# Mutations in a nanobody designed against a DUF2750 domain-containing protein

The target was a DUF2750 domain-containing protein. Its binding site spanned helices and loops, mixing aliphatic side chains with acidic residues and lysines. The binder was a nanobody (VHH), numbered sequentially rather than by an antibody scheme.

Target sequence: MKINIQEIENVSKLNPFDRYNYFIKKLADFEIFYTLKNENDNYVISELENHQLFPIWNFKEFAELCLIDEWKNYKITELSLDDFQDEIIDLISNENYLLNVFPVGLKTGFVVDLEEFIHDLKEELDKY

Starting nanobody: EVQLVESGGGLVQAGGSLRLSCVASGITLGDYSFAWYRQPPGNERDWVATIVLEITKYADSVKGRFTVSRDNAKNTLYLQMNSLEPEDTATYYCWDIENRIWGQGTLVTVSS

A model of the two together, with the target as the first chain:
């Protein structure tokens, strides 16, 4: 899946909530998203205050913008909506992670809990 | 095989300008993502700038002074450095994000 340059530029300028809405629409439409794994093939989790954050993007190019300093060697990992339902929901729930939706560079994205994310995704999927 | 070769470093007075080049071989630059890093003497490599397609991001310390660009016809990535300060003294490296390959580095020394 490839995003065109003009769309990348426009979306990257949006505030976090508008990027979140964009993310939900694209995930429902394309059923693919990206996250990060480390060299040991474990999912990369960041920390903000007392929360552990699972990062997600709809295009690898946005994840690449975040591969900075200690993150530069992480592997961008494509996941399907089936992978989300079969594996990621349980991972996030068991570890009490929050989702970090669409971070850009060094800035945190829209932070949302799993239940709210699933609700928003189901609402969007019902439109198709 | 992918190789990156930096050039353009040297000695410059504070307030001056330099343009660094990173020539890529083994890939076509236009579809790939790159970053510039720098290693001050005795320190670790610090992120300077990233270019993904046409989107650029910069470390706060260089914003407004440094510009990354590329010339796909020459398969070359550039870092234009203006208003240089002594703290910009470092070896500068280009980094291929997807292939995880460093260049050899080019030394920039900014004198007071």
């Amino acid at each position: 899946m490839k995003i065109n340059i003009q769309e990348i530029e426009n979306v990257s300028k949006l505030n976090p909530f508008d990027r979140y809405n964009y993310f939900i629409k694209k995930l429902a439409d394309f059923e693919i998203f990206y996250t990060l794994k480390n060299e040991n093939d474990n999912y990369v989790i960041s920390e903000l205050e007392n929360h552990q954050l699972f990062p997600i993007w709809n295009f690898k190019e946005f994840a690449e913008l975040c591969l900075i300093d200690e993150w530069k060697n992480y592997k961008i990992t494509e996941l399907s909506l089936d992978d989300f339902q079969d594996e990621i929901i349980d991972l996030i729930s068991n570890e009490n992670y929050l989702l970090n939706v669409f971070p850009v560079g060094l800035k945190t994205g829209f932070v949302v809990d799993l239940e709210e994310f699933i609700h928003d995704l189901k609402e969007e999927l019902d439109k198709y | 095989e992918v190789q990156l070769v930096e050039s353009g470093g040297g000695l410059v007075q504070a307030g001056g300008s330099l343009r660094l080049s990173c020539v890529a071989s083994g890939i076509t630059l236009g579809d790939y993502s790159f970053a510039w890093y720098r290693q001050p003497p005795g320190n670790e490599r610090d992120w300077v700038a990233t270019i993904v397609l046409e989107i650029t991001k910069y470390a706060d310390s260089v914003k407004g002074r440094f510009t990354v660009s590329r010339d796909n016809a020459k398969n070359t990535l550039y870092l234009q450095m203006n208003s240089l300060e002594p703290e910009d003294t470092a070896t500068y490296y280009c980094w291929d994000i997807e292939n995880r390959i460093w260049g050899q580095g080019t030394l920039v020394t900014v004198s007071s």

All structures and outcomes were computed, and none was tested experimentally. Each round mutated the parent sequence, the best nanobody up to that point, and was compared with it.

## Round 1: R100K

In CDR3, R100 lay against target N73 and hydrogen-bonded to its backbone. Lysine gave a better predicted binder and was kept. K100 still touched N73 but bonded to the backbone of target K72 and Y74, suggesting that its compact amine suited this loop's carbonyls.

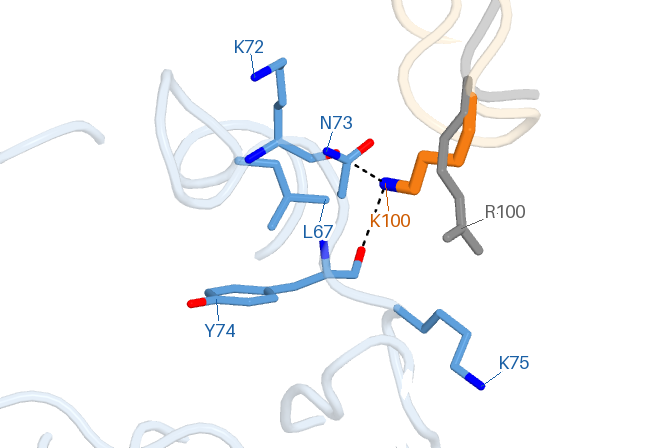
R100K near target K72, N73 and Y74, with the old side chain gray, the new one orange and target residues blue. Each close-up shows one of several predicted models, with close polar atoms joined by dashes; some don't hold up in repeat predictions, and the text doesn't count them.

## Round 2: I55R

I55, in CDR2, rested on target I8, E9 and L65. The arginine variant was a much poorer predicted binder and was dropped. It could not be placed reliably on the target, perhaps because a long, charged side chain fitted badly between I8 and L65.

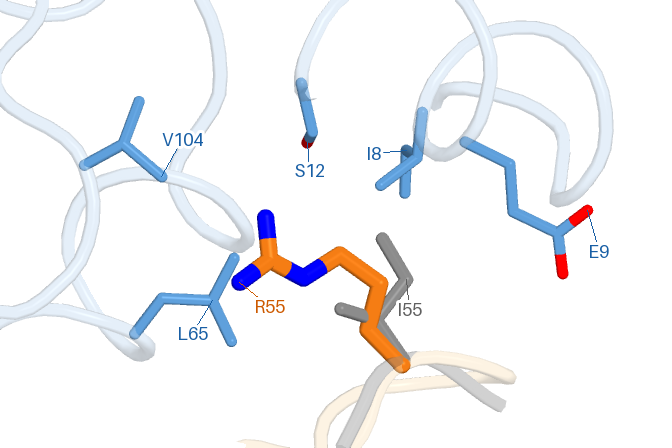
I55R laid onto the parent's pose, near target I8, E9 and L65.

## Round 3: L53P

L53 of CDR2 contacted target I5, I8 and E61. Proline made a poorer predicted binder, so leucine stayed. P53 reached only E61, and binder V52 lost contact with target E64, consistent with lost hydrophobic packing and a distorted loop.

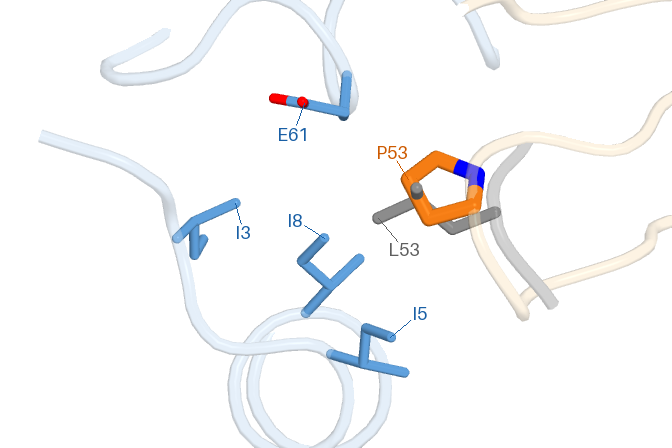
L53P beside target I5, I8 and E61.

## Round 4: F34M and E54T

F34, in CDR1, had no persistent target contact, while E54, in CDR2, touched target I5 and lay near the like-charged E9. The double mutant was a better predicted binder and became the parent sequence. M34 also stayed off the target; T54 kept I5 and hydrogen-bonded to E9. Relief of repulsion was plausible, but neither mutation was tried alone.

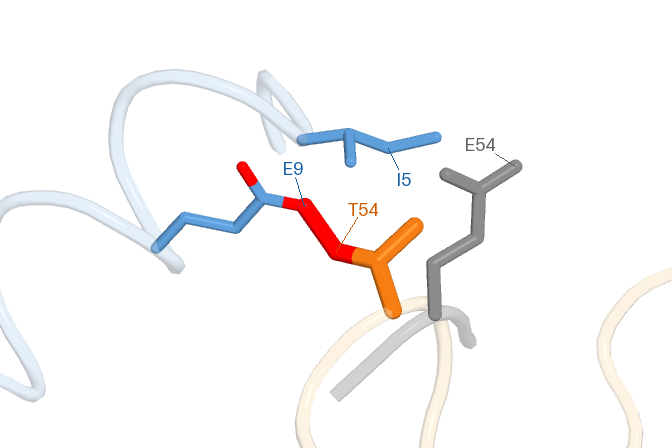
E54T beside target I5 and E9.

## Round 5: E98Y

In CDR3, E98 formed a salt bridge with target K60 but sat close to the acidic E64. A poorer predicted binder resulted, and tyrosine was rejected. Y98 lost the bridge and only grazed E64, so its bulky ring may have found no useful place.

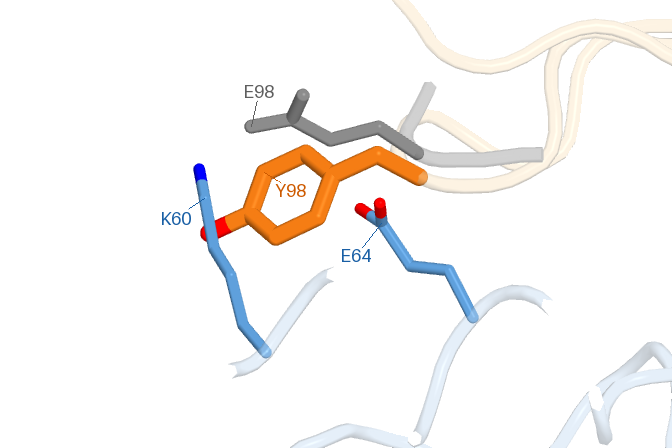
E98Y near target K60 and E64.

## Round 6: K57L

K57, in CDR2, only brushed target L65 and V104. With leucine the nanobody was a better predicted binder, and the mutation was carried forward. L57 settled against L65, probably because a nonpolar side chain matched this patch better than a charged one.

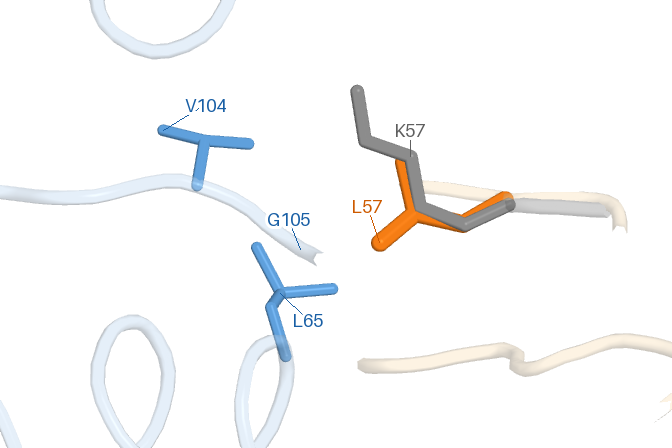
K57L near target L65, V104 and G105.

## Round 7: L53W

Binder L53 now touched target I8 and E61. Tryptophan produced a much poorer predicted binder and was discarded. W53 reached target I3, N4, I5, I8 and E61, so the wider contact did not explain the result; the ring may have been too large to sit comfortably.

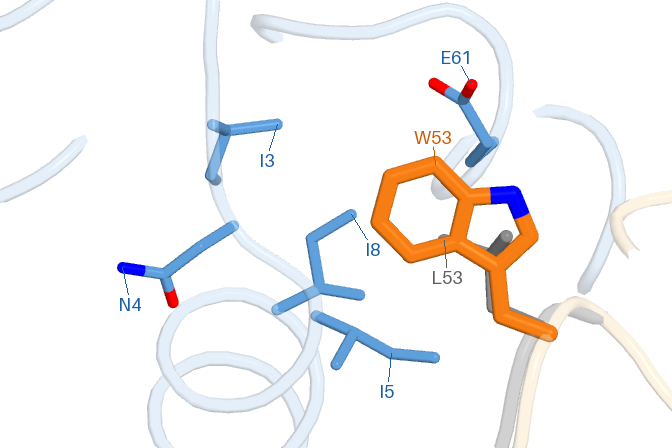
L53W among target I3, N4, I5, I8 and E61.

## Round 8: L53V and L57I

In CDR2, L53 met target I8 and E61, and L57 met L65. The double mutant was a comparable predicted binder, and the parent sequence stood. V53 shifted to target I5 while I57 kept L65, suggesting that these aliphatic replacements were tolerated together.

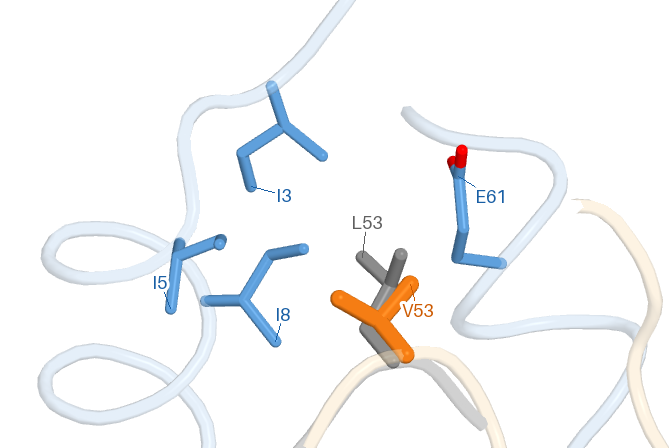
L53V near target I3, I5, I8 and E61.

## Round 9: S33N and L53Y

S33 of CDR1 touched and hydrogen-bonded to target E64, while L53 lay on I8 and E61. Together the mutations gave a much poorer predicted binder and were dropped. No dependable binding arrangement emerged. Added bulk at either position could have been responsible.

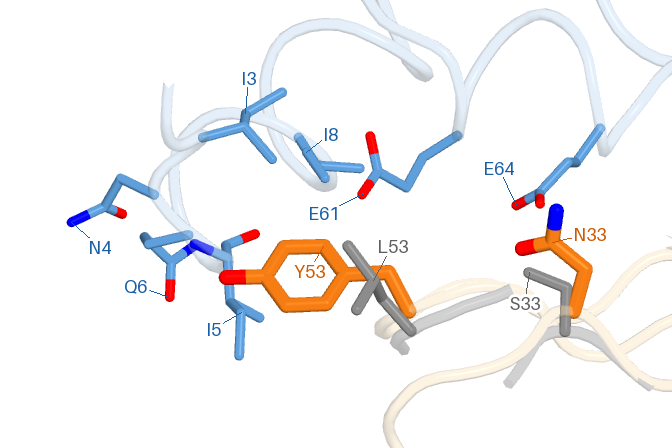
L53Y and S33N laid onto the parent's pose, near target I5, I8, E61 and E64.

## Round 10: L53I

Isoleucine replaced binder L53, which contacted target I8 and E61. The variant was neither a better nor a poorer predicted binder, and leucine remained. I53 kept E61 and traded I8 for I5, apparently an even exchange of hydrophobic partners.

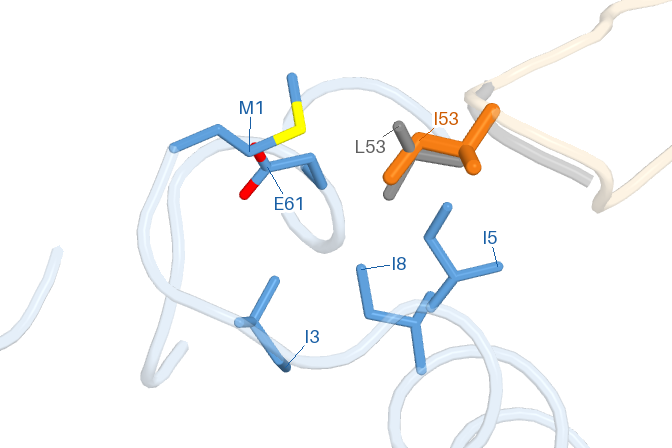
L53I beside target I5, I8 and E61.

## Round 11: L57F

Binder L57 rested on target L65. Phenylalanine yielded a poorer predicted binder and was not kept. F57 added target V104 and G105, and framework Y37 gained packing against target D69. These gains did not account for the decline, though the rigid ring may have fitted less well.

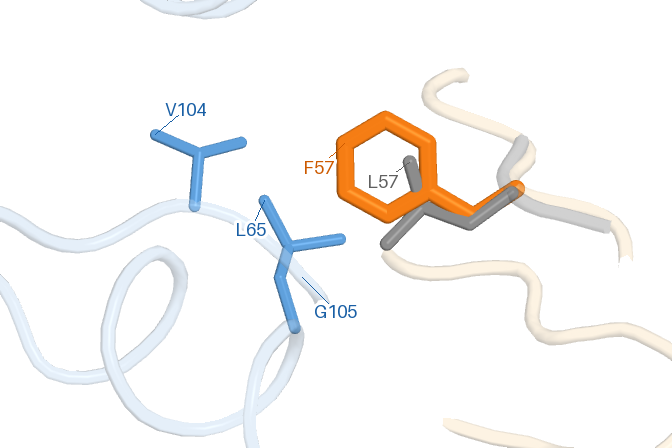
L57F beside target L65, V104 and G105.

## Round 12: S33Y

Binder S33 lay against target E64 and hydrogen-bonded to it. The tyrosine variant, a poorer predicted binder, was set aside. Y33 touched E64 without the bond, and binder I97 lost its own E64 contact, suggesting that the ring crowded this spot.

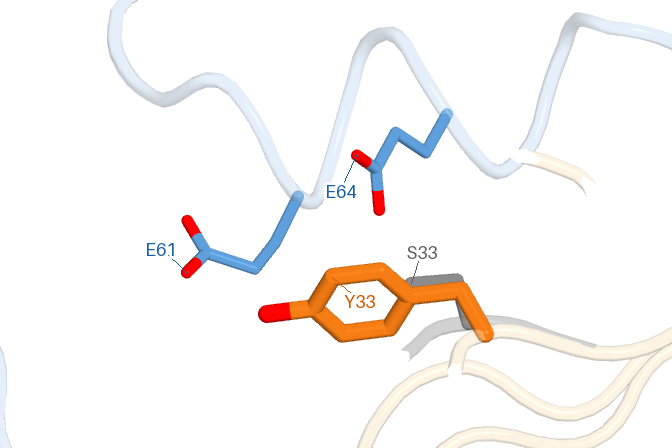
S33Y near target E61 and E64.

## Round 13: E98R

This mutation reversed the charge of binder E98, which paired with target K60 near E64. The outcome was a similar predicted binder, leaving the parent sequence unchanged. R98 bridged to target E61 and E64 and leaned on E64, so new ion pairs brought no evident advantage.

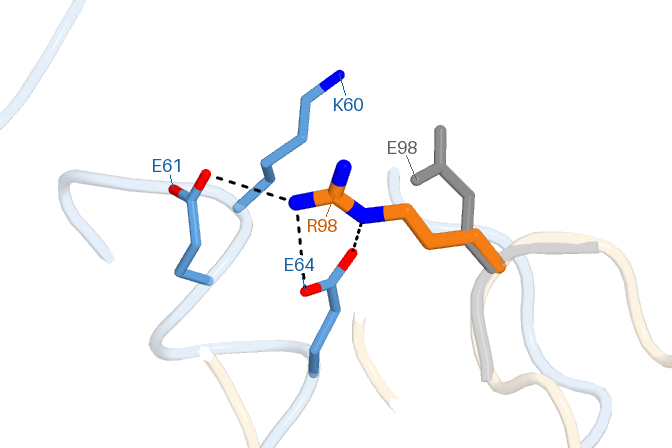
E98R among target K60, E61 and E64.

## Round 14: E98D

Aspartate shortened binder E98, the partner of target K60. It made an equivalent predicted binder and was not adopted. D98 lost the salt bridge while remaining near the like-charged target E64, implying that the bridge contributed little.

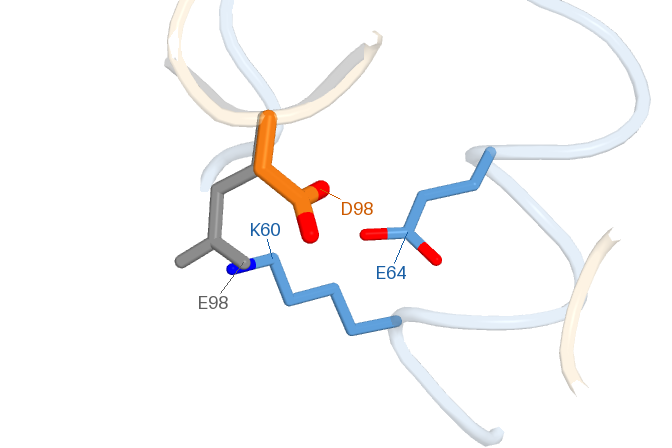
E98D near target K60 and E64.

## Round 15: S33N and I55Y

Binder S33 bonded to target E64, and I55 sat against I8 and L65. This pair made a much poorer predicted binder and was rejected. The model found no trustworthy placement on the target. Both changes added bulk, and S33N was never tried alone, so the cause remained unresolved.

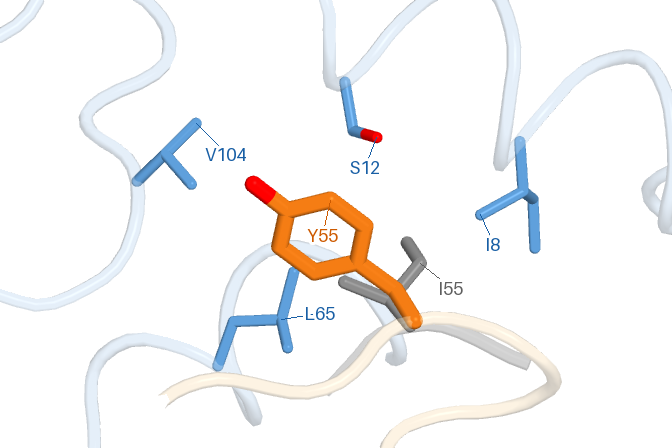
I55Y laid onto the parent's pose, near target I8, S12, L65 and V104.

## Round 16: E98G

Glycine removed the side chain of binder E98, which lay between target K60 and E64. The variant was about as good a predicted binder as the parent sequence, which was retained. G98 made no lasting target contact, while binder Y37 gained packing against target D69. The side chain at 98 thus appeared dispensable.

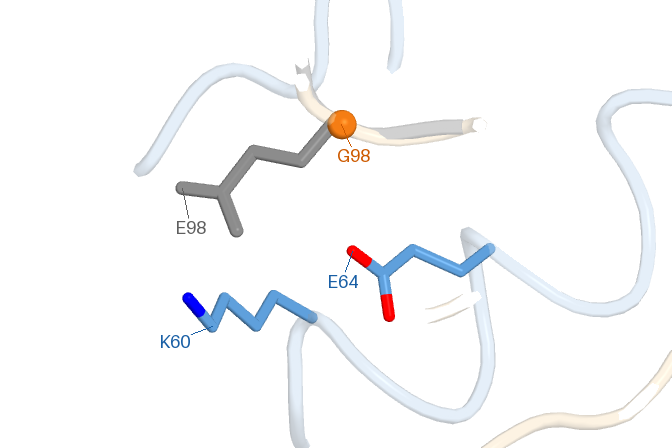
E98G near target K60 and E64.

## Final design

The best design arose in round 6 and carried F34M, E54T, K57L and R100K. It was a much better predicted binder than the starting nanobody, with a confidently modelled interface.

Final nanobody: EVQLVESGGGLVQAGGSLRLSCVASGITLGDYSMAWYRQPPGNERDWVATIVLTITLYADSVKGRFTVSRDNAKNTLYLQMNSLEPEDTATYYCWDIENKIWGQGTLVTVSS

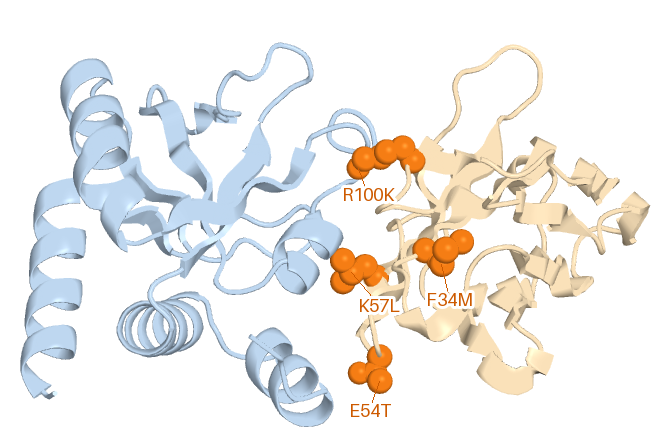
The whole final complex, with the target pale blue, the binder pale orange and side chains differing from the start as orange spheres.

## What the predictions favor

The predictions favored medium-sized aliphatic side chains at binder positions 53, 55 and 57, covering target I5, I8 and L65. They also favored a small hydrogen-bond donor at 33 for target E64, and lysine over arginine at 100 for the backbone of target K72 and Y74. Neutral threonine suited position 54, although it arrived with F34M and its bond to target E9 was not evident in the final model.

Unmutated binder residues completed the interface, so their needs went untested. V52 and I97 packed around target E64, Y37 and W47 bonded to the backbone of target D69, and W95 and W102 lay against target K72.

Position 98 accepted either charge or glycine, but not tyrosine. The predictions also argued against aromatic rings at 33, 53 and 57, proline at 53 and arginine at 55. Against this target, additional contacts alone did not make a better predicted binder.